Interviewer: A tyrosine flanked by phenylalanines marks this site on the target, a CHCH domain-containing protein from Sarcocystidae.

The target sequence is: MASVFEARSSFHDLEQCARVAGPQRWEADCHSARQRALQAAADVMTRECGAYGDAFFQCYRHGFRLEGCQGEKSTMQLLRCQQKVSDRVVSL

The starting minibinder, 66 residues long, is: MSIIDQAFAFISELTQQGFSPEEKLKALVEKIREIGGDEISREEFRVAIFAVVLSKEIRKIAERSR

Folding the sequences together gives this model.
């Protein structure tokens, strides 16, 4: 499971690939680098936000009928956690 | 095209239209149900919903490559 450091490195690699490829070619030429970065970010998010994600997945599996699934609490908790991870992994 | 790739493409379109993160997540759930149905795994689902926050960062990388 990728660390925050590994995830940051993967996004750095993606940015370098995109810089070399240019805006016309980067989606095609950097697909592999993008997939590695997305997977690394997903590993971090699973570790940091997995409980919120699992709760949301249970809501999905039950058509959002479970108690607590129709309010905005679980959604906002998940999104806040994911945003925090995104900010740590993708430096500006 | 994988569920992950489809999720990112779909969310990127909604982001360009100015949808809020909550609106994007709701729309993405409907999209995932359409393309994945009952077959999506927990891990696939987790990765797909990360698109709601990560698609903007991927777009920023493309913009910086210019």
């Amino acid at each position: 499971m990728a660390s925050v450091f590994e995830a940051r490195s993967s996004f750095h690699d993606l940015e370098q690939c995109a810089r070399v490829a240019g805006p016309q070619r980067w989606e095609a030429d950097c697909h592999s680098a993008r997939q590695r970065a997305l997977q690394a970010a997903a590993d971090v998010m699973t570790r940091e936000c997995g409980a919120y994600g699992d709760a949301f997945f249970q809501c999905y599996r039950h058509g959002f009928r479970l108690e607590g699934c129709q309010g905005e609490k679980s959604t906002m908790q998940l999104l806040r956690c994911q945003q925090k991870v995104s900010d740590r992994v993708v430096s500006l | 095209m994988s569920i992950i790739d489809q999720a990112f493409a779909f969310i990127s379109e909604l982001t360009q239209q100015g949808f809020s993160p909550e609106e994007k997540l709701k729309a993405l759930v409907e999209k995932i149900r359409e393309i994945g149905g009952d077959e999506i795994s927990r891990e696939e689902f987790r990765v797909a919903i990360f698109a709601v926050v990560l698609s903007k960062e991927i777009r920023k990388i493309a913009e910086r490559s210019r």

How do they meet?

Designer: The binder's second helix and the start of its third gather around that tyrosine, target Tyr60, along with Phe56 and Phe57. The third helix continues past target Met45 toward Trp26 and Glu15, while the first touches target Gln35 and Leu38. All structures and binding outcomes here are computational estimates, and none has been measured.

Interviewer: Is the binder variant Phe8Lys/Arg33Tyr expected to raise or lower affinity?

Designer: It is expected to lower it sharply. In the baseline, our best design so far, Phe8 rests against target Leu38 and Arg33 against target Tyr60. The variant has no reliable bound arrangement, so its contacts cannot tell us which mutation is responsible.

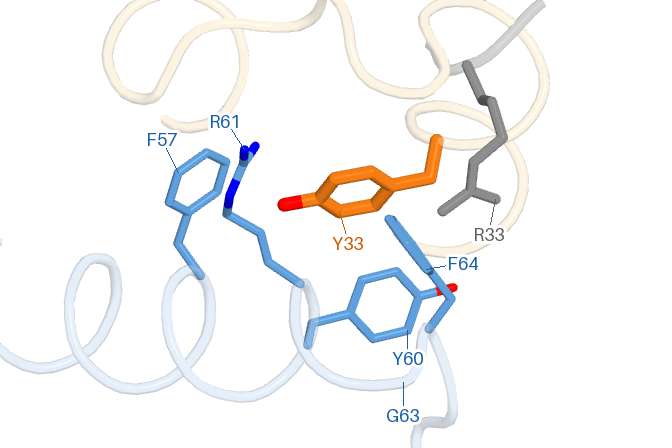
Arg33Tyr is shown near target Tyr60, Arg61 and Phe64, with the old side chain gray, the new one orange and target residues blue. Each close-up shows one of several predicted models, with close polar atoms joined by dashes; some don't hold up in repeat predictions, and the text doesn't count them.

Interviewer: How does predicted binding of Phe8Lys/Lys60Leu compare with the baseline?

Designer: It is modelled as far weaker, again without a dependable pose. Binder Lys60 has no stable target contact to lose. Suspicion falls on Phe8Lys, which puts a charge where a ring covers nonpolar target Leu38, although neither variant isolates it.

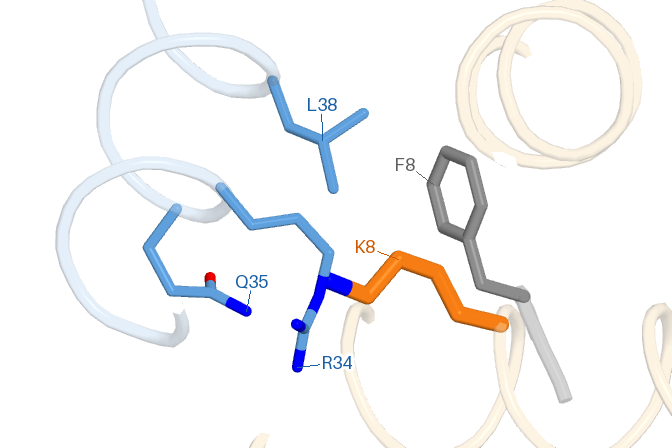
Phe8Lys is shown with target Arg34, Gln35 and Leu38.

Interviewer: What's the verdict on Glu44Ser/Ala62Pro?

Designer: Unfavourable, with weaker predicted binding. Neither residue at binder position 44 engages the target steadily. Proline keeps alanine's contact with target Trp26 and adds Pro23, while binder Ser65 shifts from target Ala18 to Arg19. Proline lacks the backbone hydrogen a helix uses, so it may distort the third helix's end.

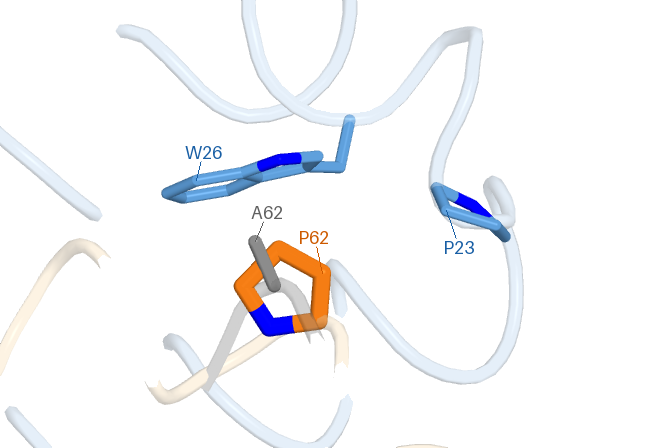
Ala62Pro is shown beside target Pro23 and Trp26.

Interviewer: If we swap in Ile40Val/Phe50Gln, does the binder hold on any differently?

Designer: Yes, it is predicted to hold on better, and this becomes the baseline. Phe50, midway along the third helix, lies against target Ala42, Met45 and Gln82. Glutamine fits against Ala41, Ala42 and Met45 and hydrogen-bonds to the target backbone at Leu38 and Ala42. In the binder's loop, Val40 only grazes target Tyr60, where isoleucine sits more snugly. The new hydrogen bonds plausibly explain the gain, but the mutations arrive together.

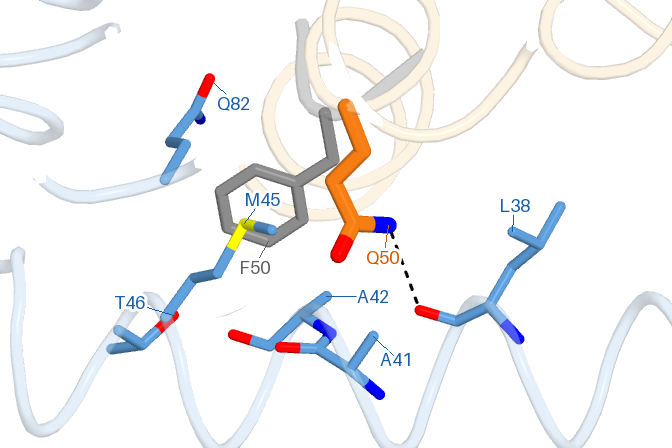
Phe50Gln is shown among target Leu38, Ala41, Ala42 and Met45.

Interviewer: Should we expect Arg42Glu/Ile58Arg to enhance or reduce affinity?

Designer: Expect a reduction. Binder Arg42 forms a salt bridge with target Asp54, whereas glutamate sets negative against negative. Farther along the third helix, Ile58 leans on target Trp26 and Arg34; arginine keeps Trp26 but brings its positive charge near Arg34. Either repulsion could contribute.

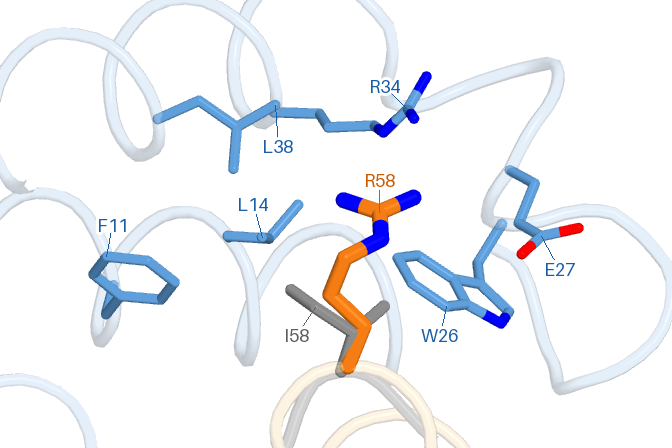
Ile58Arg is shown with target Trp26, Arg34 and Leu38.

Interviewer: Describe how Arg33Met binds relative to the baseline.

Designer: Much more weakly, the prediction says. In this baseline, Arg33 on the second helix both lies against target Tyr60 and hydrogen-bonds to its backbone. Methionine preserves the packing, but its side chain cannot donate that bond, suggesting that arginine's polar tip matters.

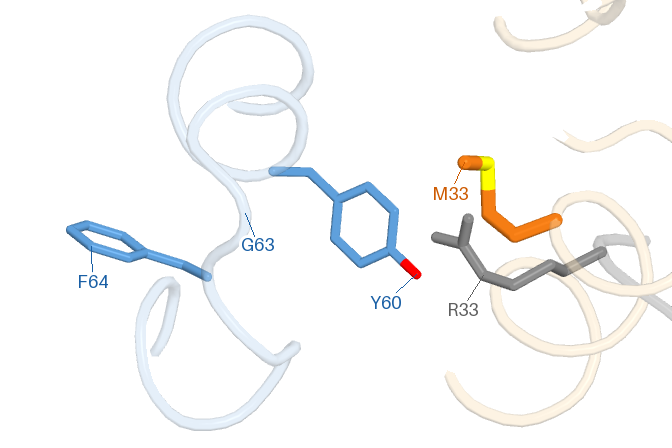
Arg33Met is shown beside target Tyr60, Gly63 and Phe64.

Interviewer: What's the call on Ser41Gly/Arg64Ala?

Designer: Strongly unfavourable for computed binding. Alanine removes the salt bridge from binder Arg64 to target Glu15, and binder Gln50 loses its bond to target Leu38. Loop position 41 skims target Phe57 either way. The missing charge pair is a likely cause, though glycine could also loosen the loop.

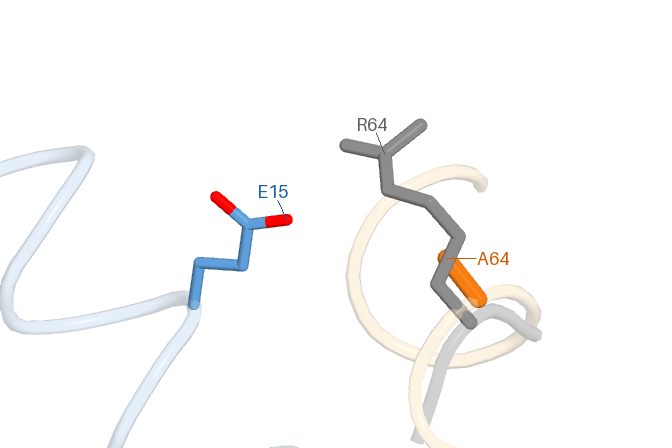
Arg64Ala is shown opposite target Glu15.

Interviewer: Does Glu22Leu/Arg66Asn change the binder's grip?

Designer: Yes, the predicted grip improves, and both mutations carry forward. Glu22, on the second helix, sits close to the similarly charged target Glu72. Leucine removes that repulsion, keeps contact with Glu72 and Met76, and adds Thr75. Binder Lys26 now forms a salt bridge with target Glu72. The binder's terminal residue touches target Pro23 either way, so position 22 seems the likelier contributor.

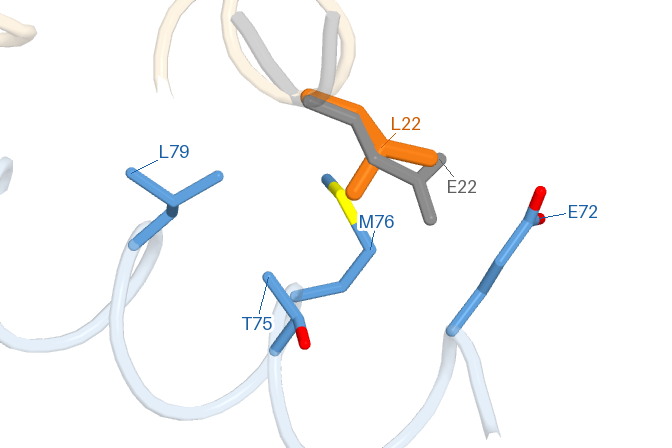
Glu22Leu is shown with target Glu72, Thr75 and Met76.

Interviewer: Is Arg33Asp/Asn66Arg expected to be affinity-enhancing or affinity-reducing?

Designer: Expected to be strongly reducing. Asp33 hydrogen-bonds to target Tyr60, but lacks arginine's packing and its bond to the backbone, and binder Ile32 also loses Tyr60. Position 66 merely returns to its earlier residue, still touching target Pro23. I suspect the short aspartate covers the tyrosine poorly.

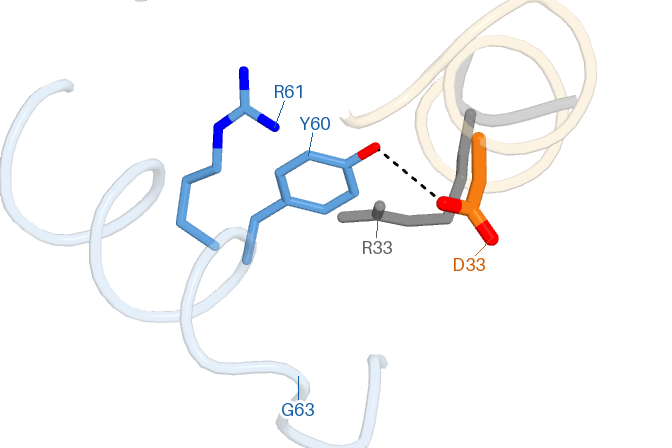
Arg33Asp is shown near target Tyr60, Arg61 and Gly63.

Interviewer: How does Val40Ala compare with the baseline?

Designer: It is predicted to bind far more weakly, and no trustworthy pose emerges. Val40 only brushes target Phe57 and Tyr60, so direct contacts don't explain such a drop. Its branched side chain may support the binder's own loop.

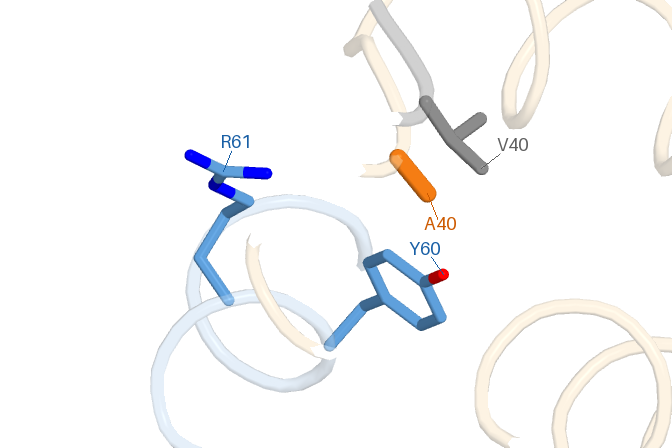
Val40Ala, laid onto the earlier design's pose, is shown near target Tyr60 and Arg61.

Interviewer: What's the verdict on Val52Tyr/Val53Ser?

Designer: Unfavourable, with a large predicted loss. Val52 in the third helix meets target Leu79, but the bulkier tyrosine finds no lasting partner. Ser53 stays against target Gln82 and adds a hydrogen bond to it. Meanwhile, binder Asp5 loses target Arg34 and Gln35, and binder Phe8 loses Leu38. New hydrogen bonds apparently cannot make up for the disturbed fit.

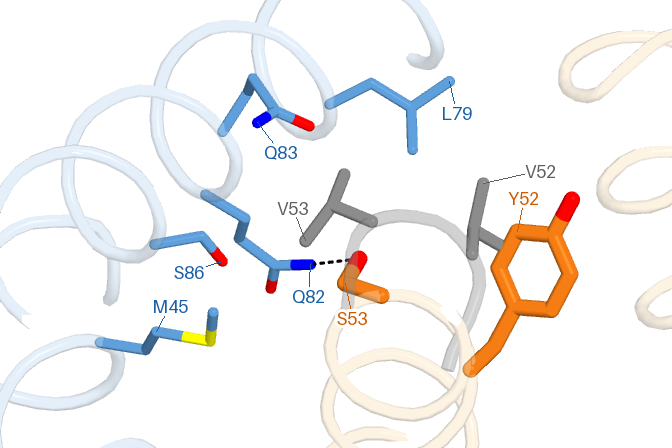
Val52Tyr/Val53Ser is shown with target Leu79, Gln82 and Gln83.

Interviewer: With Ile4Met/Gln50Arg swapped in, does the binder hold differently?

Designer: Yes, its modelled hold weakens. Arg50 still touches target Ala42 and Met45, but trades glutamine's bonds to the target backbone for one to Thr46. In the first helix, Met4 gives up isoleucine's faint contact with target Gln35 and Leu38. Arginine may be too long for this spot, though its effect isn't isolated.

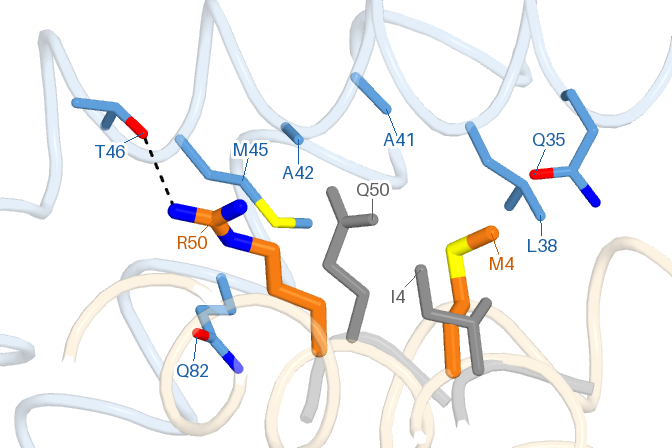
Ile4Met/Gln50Arg is shown with target Gln35, Leu38, Ala42 and Thr46.

Interviewer: Would Ile4Leu/Ile32Met be expected to raise or lower affinity?

Designer: The expectation is lower affinity. Ile32 on the second helix nestles against target Tyr60, which methionine scarcely reaches. Leu4 has no persistent contact, and binder Asp5 loses its salt bridge to target Arg34. Poorer tyrosine coverage or a shifted first helix could be responsible.

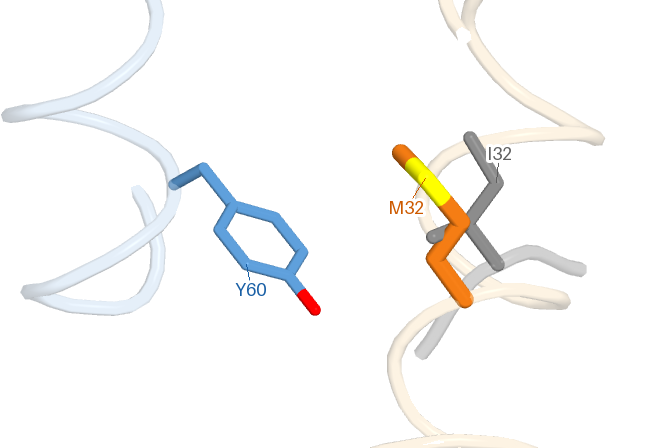
Ile32Met is shown beside target Tyr60.

Interviewer: Describe the binding of Ala62Gly against the baseline.

Designer: It is predicted to be tighter, making this the new baseline. Ala62 presses on target Trp26, while glycine hardly touches it. Binder Ile61 regains target Leu14, as binder Ser65 and Asn66 release target Arg19 and Pro23. Glycine usually destabilises helices, but removing the methyl group may let this helix end settle differently. The contacts leave the reason uncertain.

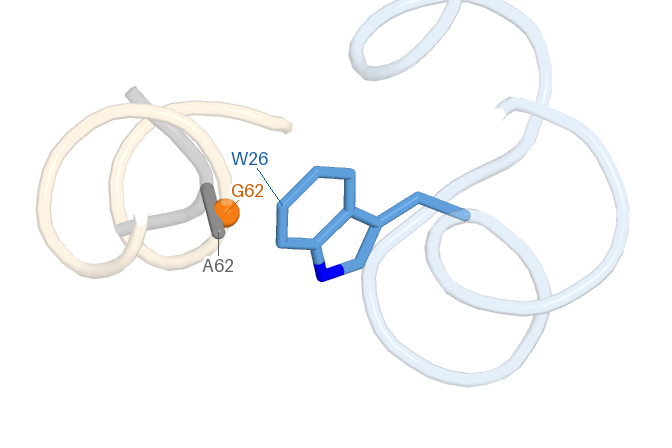
Ala62Gly is shown beside target Trp26.

Interviewer: What's your reading of Val29Phe/Val40Phe?

Designer: Unfavourable, with far weaker computed binding. Val29 on the second helix fits among target Phe56, Tyr60 and Phe64. Phenylalanine keeps Phe56 and reaches Leu66, but loses Tyr60 and Phe64. Binder Phe40 only grazes target Tyr60 and Arg61. The aromatic cluster probably suits a compact side chain, though either ring could upset the fit.

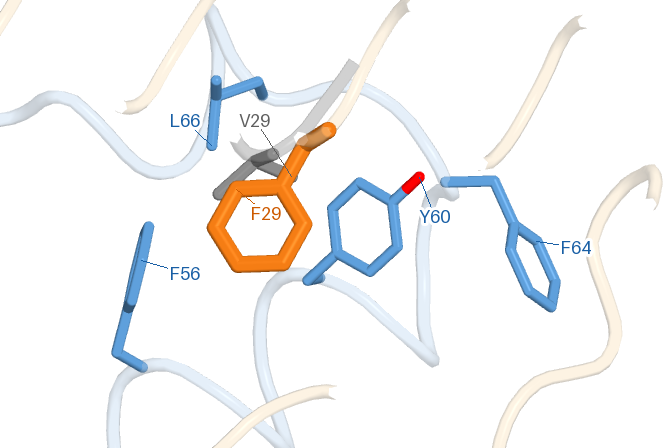
Val29Phe is shown among target Phe56, Tyr60, Phe64 and Leu66.

Interviewer: If we introduce Arg33Met/Ser41Thr, does the hold change?

Designer: Yes, it is predicted to slacken greatly. Met33 touches target Tyr60 without arginine's bond to the backbone, and Thr41, like serine, just brushes target Phe57. Binder Gln50 also loses its bond to target Leu38. The earlier Arg33Met result suggests methionine could account for much of this.

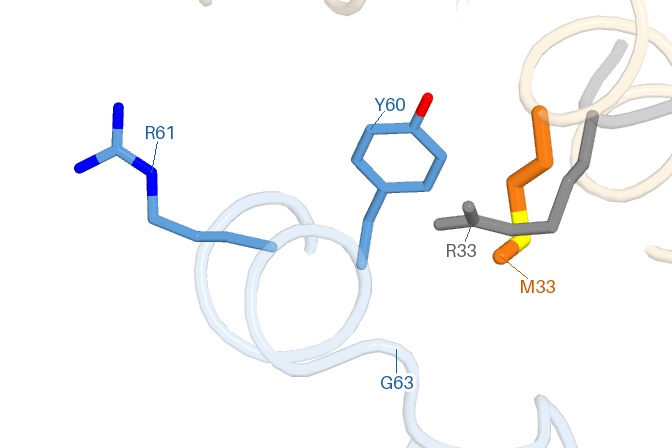
Arg33Met is shown with target Tyr60, Arg61 and Gly63.

Interviewer: Is Arg33Met alone expected to enhance or reduce affinity on this baseline?

Designer: Expected to reduce it greatly. Methionine contacts target Tyr60 and also Gly63, yet the hydrogen bond is again absent. The loss therefore doesn't require Ser41Thr, and extra packing seems a poor substitute for that bond.

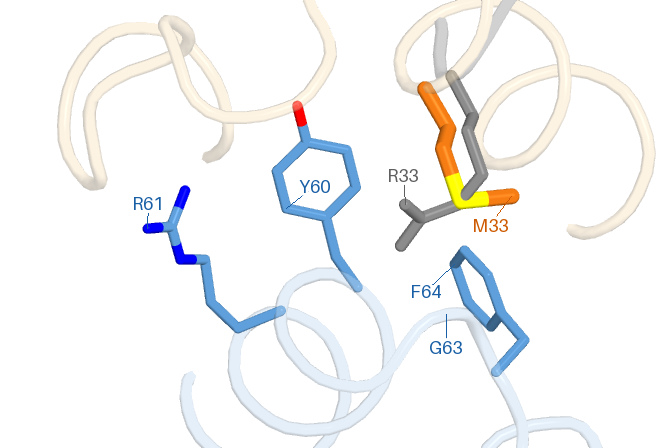
Arg33Met is shown near target Tyr60, Arg61, Gly63 and Phe64.

Interviewer: Which design comes out best overall?

Designer: The one carrying Glu22Leu/Ile40Val/Phe50Gln/Ala62Gly/Arg66Asn. It is predicted to bind far better than the start, with a confidently modelled interface.

Its sequence is: MSIIDQAFAFISELTQQGFSPLEKLKALVEKIREIGGDEVSREEFRVAIQAVVLSKEIRKIGERSN

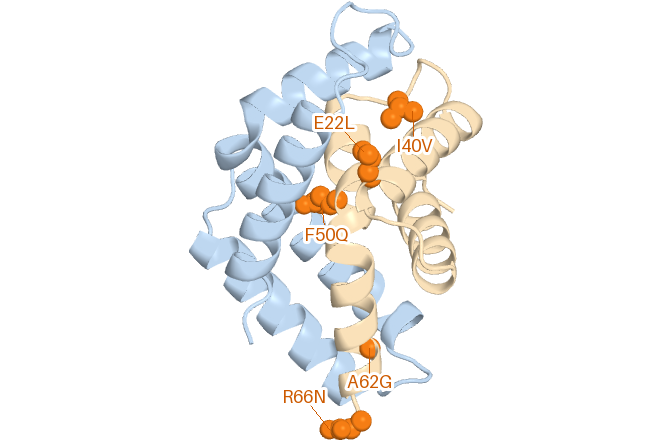
The whole final complex is shown with the target pale blue, the binder pale orange and side chains that differ from the start as orange spheres.

Interviewer: What does this target want from a binder?

Designer: The predictions favour close coverage of target Tyr60 and its aromatic neighbours, using compact Val29 and Ile32, the ring of Phe45, and Arg33 bonding to the target backbone. Single mutations give the clearest evidence, favouring arginine over methionine at binder position 33, valine over alanine at 40, and glycine over alanine at 62.

Paired mutations suggest the rest. On the binder, they favour nonpolar leucine at 22, glutamine at 50 to reach the target backbone, and hydrophobic Phe8, Val52 and Ile58. They also favour binder Arg42 and Arg64 opposite target Asp54 and Glu15.

The predictions argue against placing like charges beside target Asp54, Glu72 or Arg34. They also discourage lysine at binder position 8, large rings at 29 or 52, and proline at 62. Where a side chain already hydrogen-bonds to the target backbone, they favour keeping it.